A protein surface that mixes greasy side chains with polar and charged ones poses a chemical problem: a binder must displace water while compensating any group that loses it as a partner. Here that surface spans helices, strands and loops of an ABM domain-containing protein from the Hyaloscypha hepaticicola/Rhizoscyphus ericae species complex, and the binder is a helical miniprotein of 68 residues. All structures and binding outcomes below are computed predictions, and none has been measured.

Target: MAQIASTCEAGTIITLNAWVDPSNCEKYLKLFEPIAAELRKHPENLFTAICVNPTDPGHIRIVHGWSKDSAWFFETFVNGNESFQSFNAETAPMWIKPRVIEHFDRYVEG

Starting binder: GKAELIKRLMKFYEEFQEEAEAFEEELEDLEENGEDEEKYREAKFELNQAQFYQQFAFQAIQRAIAKQ

Predicted starting complex, target first:
Amino acid sequence: MAQIASTCEAGTIITLNAWVDPSNCEKYLKLFEPIAAELRKHPENLFTAICVNPTDPGHIRIVHGWSKDSAWFFETFVNGNESFQSFNAETAPMWIKPRVIEHFDRYVEG
Amino acid sequence: GKAELIKRLMKFYEEFQEEAEAFEEELEDLEENGEDEEKYREAKFELNQAQFYQQFAFQAIQRAIAKQ
């Protein structure tokens, strides 16, 4: 029997870029570690990657993928999440320019 | 379904907009007094955060509409 074609959303990729003074980069990363651990506990989290830019000290990029869409992410984490708000408040004095957040449809090779 | 999802996202957008407006008013009051550096810094952060999430909610709304 031929496999029935189905449509499903492949999820979303969210990127966050932050720029801090290089002297604060380690502190920023350490403050983010418990956030990353919380994200990875969710079965919908496909991955969470913490990246540092070797040619721009102090530039940090967080890339995380979810099996759900951006609206679900808002409902689950952004609205009322004390951990995200506390992290943002503690790190805001370190930012040397505005953070950039974007979302993308996840592409699955097949 | 999708109409309900868009309605819920619009509620988030409006809540962040109201929050941003409240902190804009607080900043105006603090600028007139000019003396409480900590409260000014906190209000400025809260304004920026509300605007940041407002923009993210807007992106999510536009994506939900485009997928209809």
């Amino acid at each position: 029997m031929a496999q029935i074609a189905s449509t499903c959303e492949a999820g979303t990729i969210i990127t966050l870029n932050a720029w801090v003074d290089p002297s604060n980069c380690e502190k920023y990363l350490k403050l983010f570690e418990p956030i990353a651990a919380e994200l990875r506990k969710h079965p919908e989290n496909l991955f969470t990657a913490i990246c540092v830019n070797p040619t721009d000290p102090g530039h940090i990029r967080i890339v995380h993928g979810w099996s759900k869409d951006s609206a679900w992410f808002f409902e689950t984490f952004v609205n009322g999440n004390e951990s995200f708000q506390s992290f943002n408040a503690e790190t805001a004095p370190m930012w040397i320019k505005p953070r950039v957040i974007e979302h993308f449809d996840r592409y699955v090779e097949g | 379904g999708k109409a309900e999802l868009i309605k819920r996202l619009m509620k988030f957008y409006e809540e962040f907009q109201e929050e941003a407006e409240a902190f804009e008013e607080e900043l105006e009051d603090l600028e007139e007094n000019g003396e409480d550096e900590e409260k000014y810094r906190e209000a400025k952060f809260e304004l920026n955060q509300a605007q940041f999430y407002q923009q993210f909610a807007f992106q999510a709304i536009q994506r939900a509409i485009a997928k209809q």

Each variant is compared with the reference, the best design so far. At first this is the starting binder, which has no reliably modelled position on the target.

## Positions 8 and 53

What happens when R8M in the binder's first helix is paired with Y53L in its second?

The pair is expected to hurt. It removes a positive charge and an aromatic ring, but neither design docks convincingly, so contacts cannot explain the result.

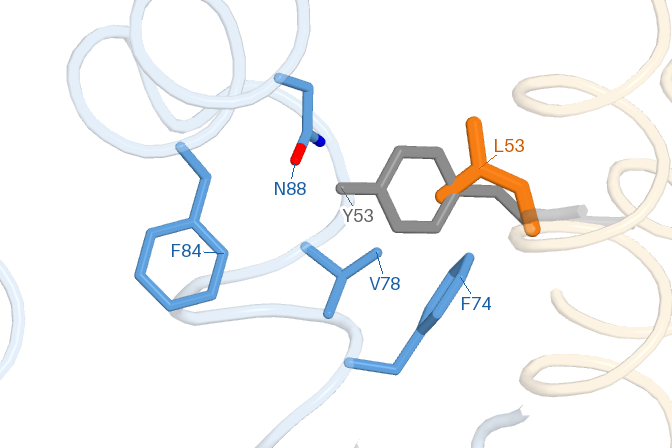
Y53L near target Phe74, Val78, Phe84 and Asn88, with the old side chain gray, the new one orange and target residues blue. Only one of the repeated predictions is pictured each time, with dashes for its possible hydrogen bonds; some don't hold up in repeat predictions, and the text doesn't count them.

## Positions 8 and 56

How does the binder fare with R8A and F56M?

The calculation disfavors them. Arg8 shrinks to a methyl group and a flexible chain replaces the Phe56 ring. Placement remains uncertain, and neither mutation can be blamed alone.

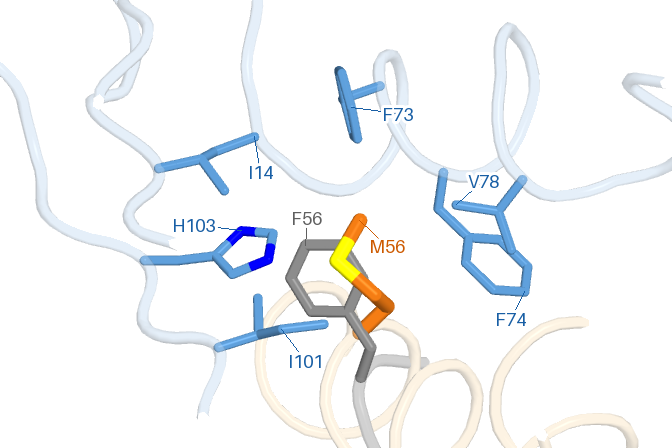
F56M amid target Ile14, Phe73, Phe74, Val78, Ile101 and His103.

## Position 49

What does Q49E, an amide-to-acid swap in the second helix, do?

It is predicted to stabilize the complex. The previously unplaced binder now adopts a defined pose, with Glu49 hydrogen bonding to target Asn88 and forming a salt bridge with target Arg99. Glutamine has nearly the same shape, so the charge probably supplies the anchor. This variant becomes the reference.

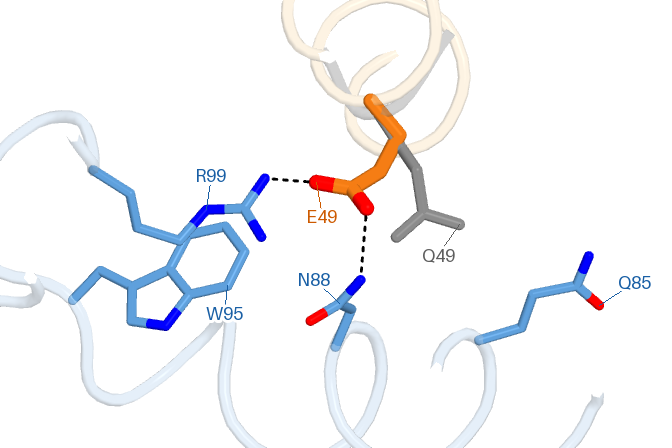
Q49E beside target Gln85, Asn88, Trp95 and Arg99.

## Position 52

What follows from F52S, one helical turn farther along?

This mutation is computed to be unfavorable. Binder Phe52 rests against target Arg99 and Ile101, whereas the serine variant has no dependable pose. A small polar side chain presumably cannot cover those carbon-rich surfaces.

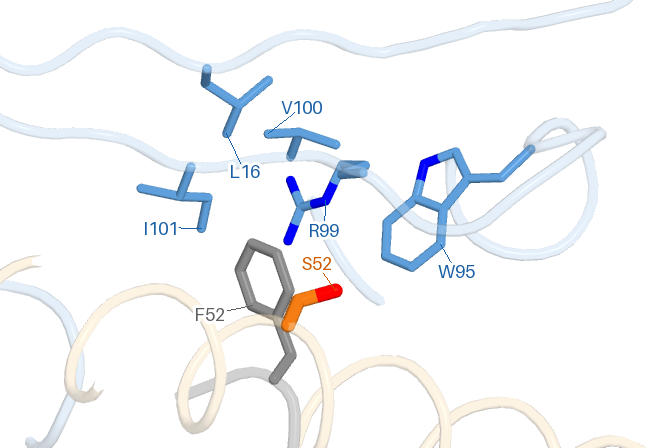
F52S with target Leu16, Trp95, Arg99 and Ile101.

## Position 67

Does K67R, near the binder's C terminus, make a difference?

The predicted effect is neutral. Arginine keeps the salt bridge to target Asp105 but not lysine's packing against it, and binder Phe45 loses touch with target Trp95. Either positive side chain seems to serve, and the reference keeps Lys67.

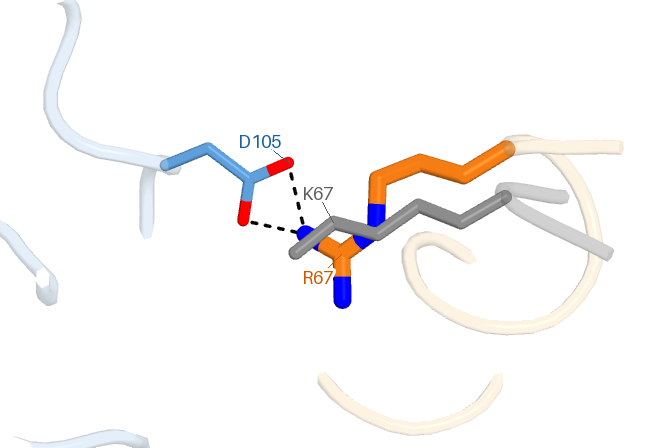
K67R next to target Asp105.

## Positions 5 and 57

What comes of combining L5R and A57W, one in each helix?

Together they are predicted to destabilize the complex. In the reference, Leu5 lies against target Asp69 and Ala71, and Ala57 against target Phe74. The variant no longer docks reliably. Tryptophan may be too bulky for a space that suits alanine, though its effect cannot be separated from the arginine's.

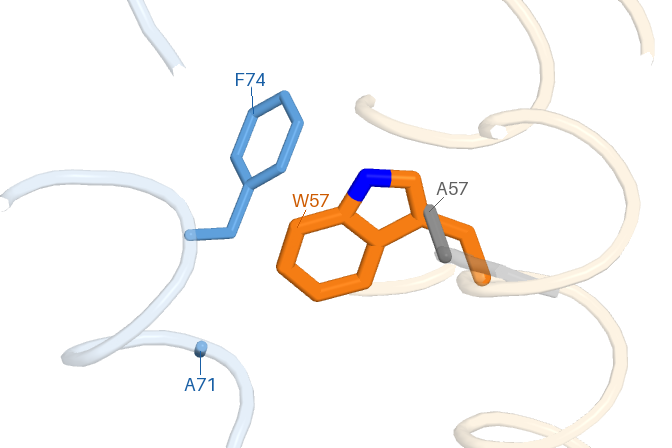
A57W near target Ala71 and Phe74.

## Position 45

What is the effect of exchanging rings in the second helix with F45H?

The exchange is expected to hurt. Binder Phe45 covers target Asn88, Ala89, Ala92 and Trp95, and with histidine the pose becomes uncertain. The smaller, more polar ring is probably a poorer match for this largely nonpolar patch.

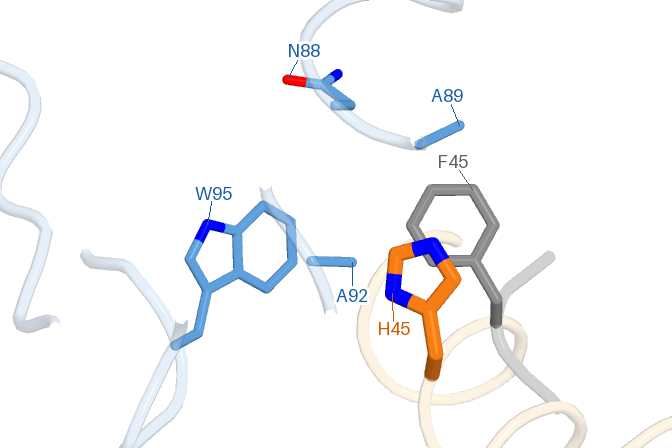
F45H with target Asn88, Ala89, Ala92 and Trp95.

## Positions 45 and 52

How do F45I and F52Y behave together?

They are disfavored by the calculation, and the binder loses its defined placement. Branched isoleucine replaces the flat ring by target Ala89 and Ala92, while the ring by target Arg99 and Ile101 gains a hydroxyl. Either could be responsible.

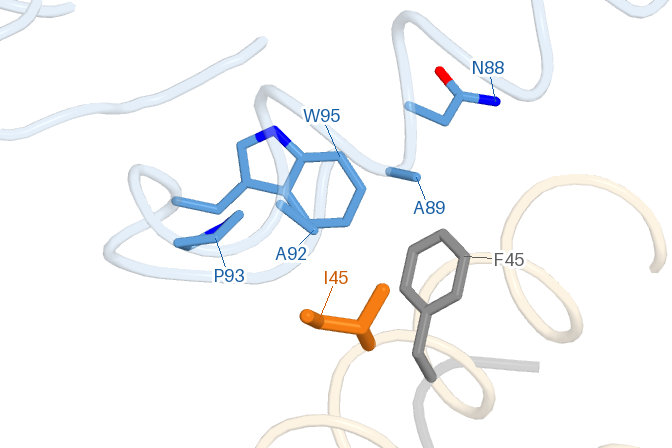
F45I with target Asn88, Ala89, Ala92 and Trp95.

## Position 52 again

And what does F52Y do alone?

It is computed to be unfavorable, again leaving no settled pose. Tyrosine retains the ring that meets target Arg99 and Ile101, so its hydroxyl may lack room or a hydrogen-bonding partner. Since this mutation suffices for a loss, the preceding pair says little about isoleucine at 45.

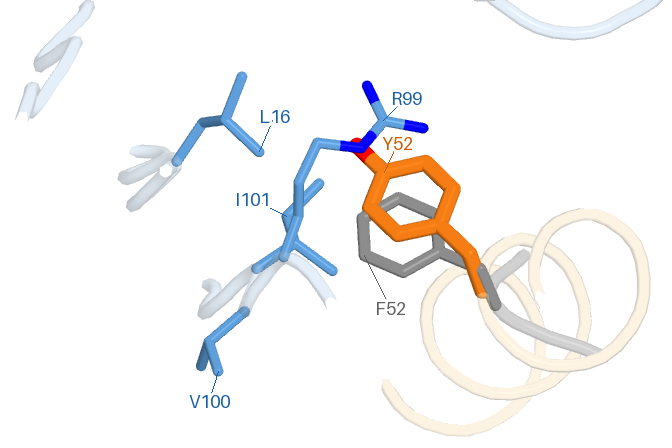
F52Y beside target Leu16, Arg99, Val100 and Ile101.

## Positions 49 and 59

What if the second helix takes both E49K and Q59E?

The calculation disfavors this variant, which cannot be placed with confidence. Lysine puts a positive charge where Glu49 paired with target Arg99. Glutamate, unlike Gln59, cannot donate a side-chain hydrogen bond, which may cost the link to the backbone of target Ile101. Both explanations are plausible, and neither is isolated.

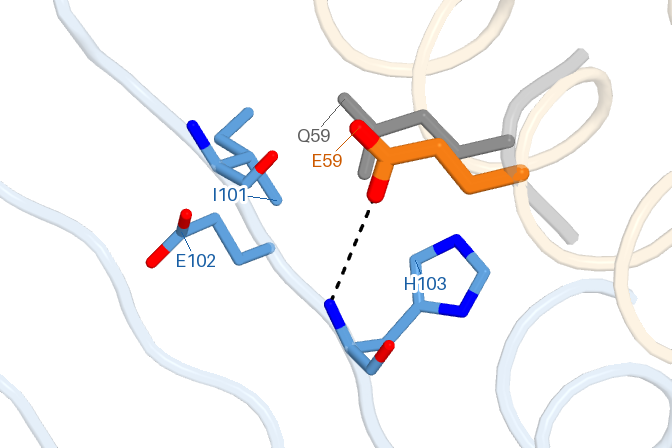
Q59E alongside target Ile101, Glu102 and His103.

## Position 53

How does Y53E affect the complex?

The prediction is that it destabilizes it. Binder Tyr53 leans on target Val78 and hydrogen bonds to target Asn88, but with glutamate the docking is unresolved. A shorter, charged side chain probably cannot replace the ring's cover of valine.

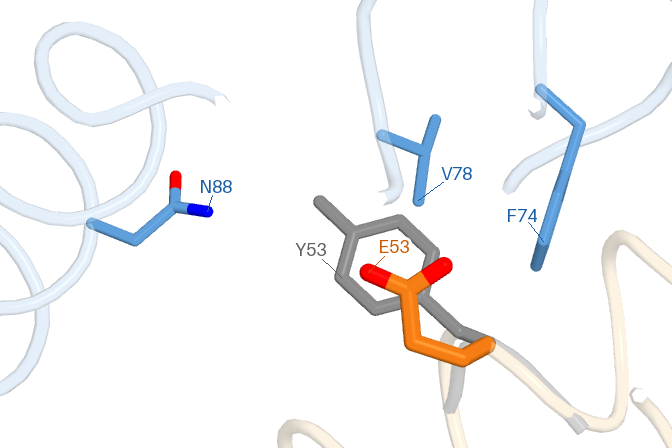
Y53E near target Phe74, Val78 and Asn88.

## Position 15

What about shortening an acid in the first helix with E15D?

No appreciable change is expected. Neither side chain makes a lasting contact with the target, which may explain the tolerance. Binder Phe45 again parts from target Trp95 without evident cost, and the reference keeps Glu15.

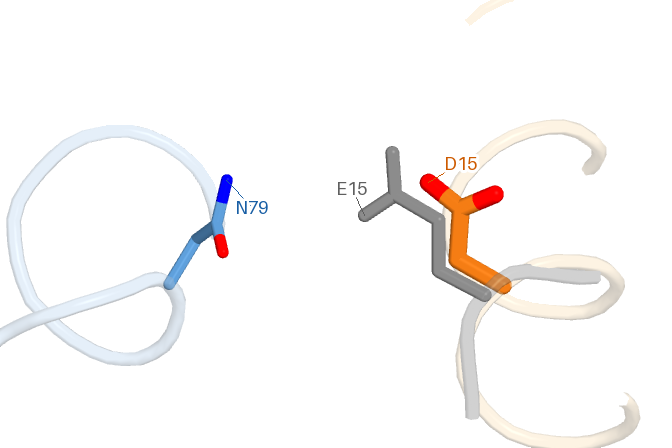
E15D in the vicinity of target Asn79.

## Another residue at 52

How does F52V compare with the reference?

Valine is expected to hurt, and the modelled pose is lost. Although hydrophobic, it probably falls short of the surface Phe52 reaches on target Arg99 and Ile101. Its branching also suits a helix poorly.

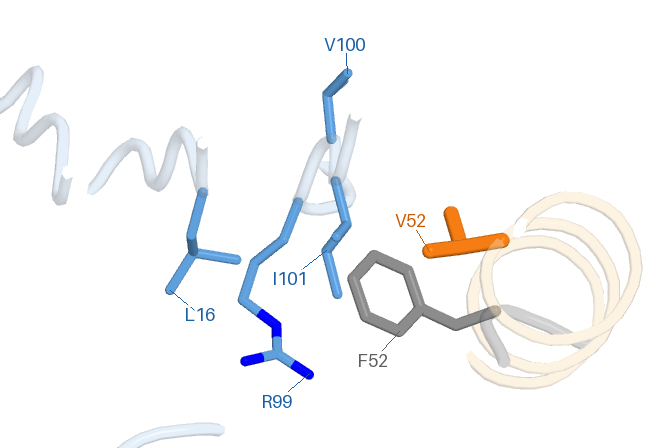
F52V with target Leu16, Arg99, Val100 and Ile101.

## Positions 5 and 63

What results from L5E in the first helix together with R63S in the second?

The combination is computed to be favorable. Glu5 keeps leucine's contact with target Asp69, gives up Ala71 and gains a hydrogen bond to the backbone of target Ser70, although it brings like charges close together. Ser63 only grazes target Asp105, whereas Arg63 lay against target His103 and hydrogen bonded to its backbone. Binder Phe45 also leaves target Trp95.

These contacts do not readily explain the gain, and neither mutation can claim it alone. Both enter the reference.

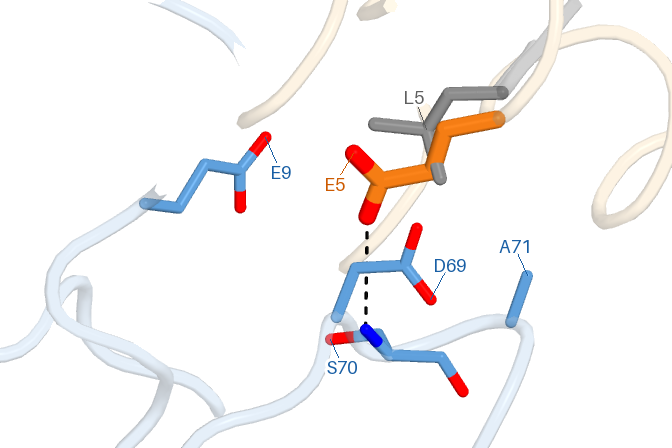
L5E near target Asp69, Ser70 and Ala71.

## Positions 16 and 55

What do F16L in the first helix and Q55I in the second do together?

They are predicted to destabilize the complex. Binder Phe16 touches target Phe74 and Val78, while leucine merely brushes Phe74. Position 55 has no persistent target contact before or after.

Elsewhere, binder Phe52 gains target Val100, but Arg8 loses its salt bridge to target Asp69, Leu9 leaves target Ser70, and Gln59 loses its bond to the target Ile101 backbone. The smaller residue at 16 may let the binder shift, though Q55I could contribute.

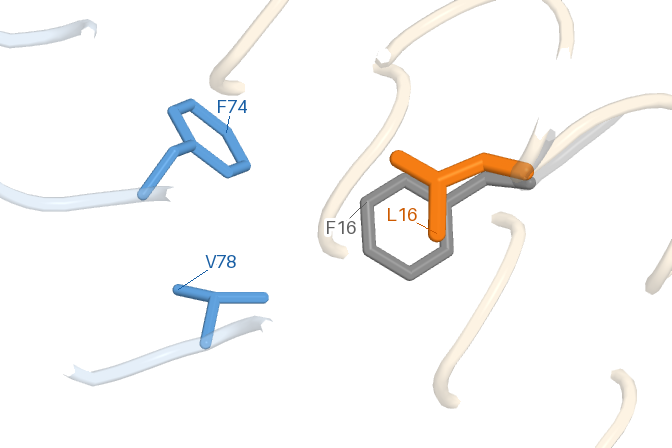
F16L beside target Phe74 and Val78.

## Position 60

What is the effect of enlarging a second-helix side chain with A60L?

It is strongly favored by the calculation. Alanine touches only target His103, whereas leucine also reaches Ser70 and Phe74, apparently filling a gap between a target helix and strand.

The binder's first helix adjusts too. Phe12 gains target Val78, Glu5 trades its packing against target Asp69 for Ala71, and Arg8 loses both its Asp69 salt bridge and its Ala71 contact. The added nonpolar burial seems to outweigh these losses, and Leu60 joins the reference.

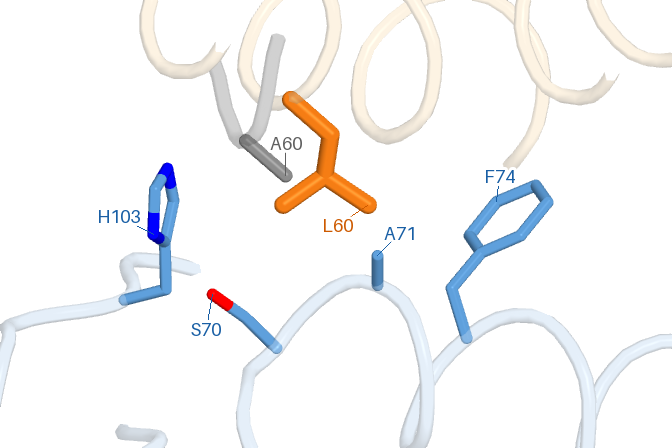
A60L among target Ser70, Ala71, Phe74 and His103.

## Position 57

What happens with A57D, about a turn away?

This mutation is computed to be highly unfavorable. Aspartate still meets target Phe74, as alanine does, but now presses a carboxylate against a nonpolar ring, probably shedding water without compensation. Binder Phe12 and Phe16 both lose target Val78, with Phe16 moving onto Phe74. Keeping a contact is evidently not enough when its chemistry changes.

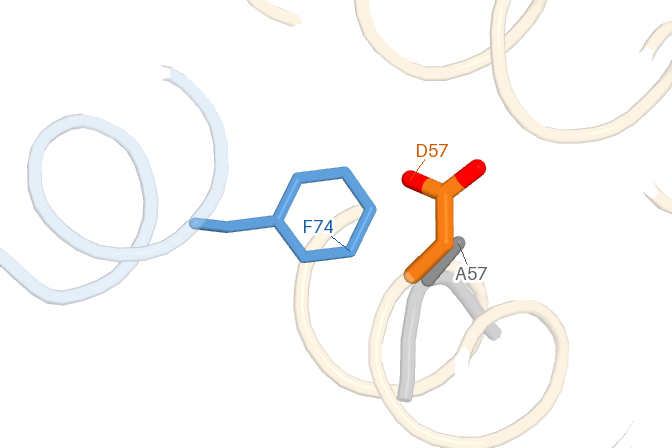
A57D against target Phe74.

## Back to position 52

How does F52L fare in the current reference?

The calculation disfavors it. Leucine keeps the contacts with target Arg99 and Ile101 but misses target Leu16, which Phe52 now reaches. Binder Phe45 regains target Trp95, without making up the difference. Taken with serine, valine and tyrosine, this suggests a pocket that needs the full reach of a ring and no polar tip.

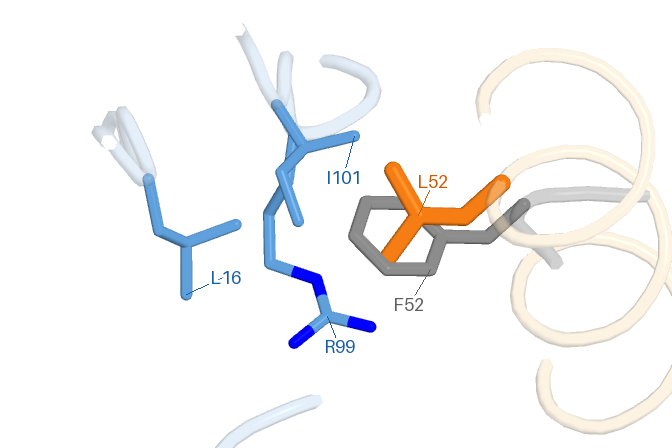
F52L with target Leu16, Arg99 and Ile101.

## What the target asks of a binder

The best design carries L5E, Q49E, A60L and R63S. It has a confidently modelled interface and is predicted to bind far better than the start.

Final binder: GKAEEIKRLMKFYEEFQEEAEAFEEELEDLEENGEDEEKYREAKFELNEAQFYQQFAFQLIQSAIAKQ

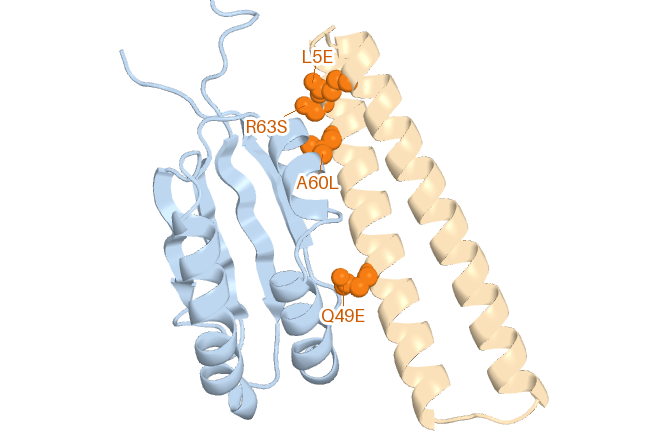
The final complex, with the target pale blue, the binder pale orange and side chains that differ from the start shown as orange spheres.

The predictions favor a nonpolar core around target Phe74 and Val78, built from binder Leu9, Phe12, Phe16, Tyr53, Phe56, Ala57 and Leu60. Within it, position 60 benefits greatly from leucine's reach, while 57 does best with alanine among the residues tried. Phenylalanine is preferred at 52, against target Leu16, Arg99 and Ile101, and at 45, over target Asn88, Ala89 and Ala92.

Around this core, the calculations favor an acid at 49 to engage target Arg99 and Asn88, and accept lysine or arginine at 67 opposite target Asp105. In the final model, binder Gln59 also bonds to the backbone of target Ile101, and Arg8 pairs with target Glu75. Glu5 and Ser63 are supported only as a pair.

The predictions argue against acids at 53 and especially 57, histidine at 45, and smaller or hydroxyl-bearing side chains at 52.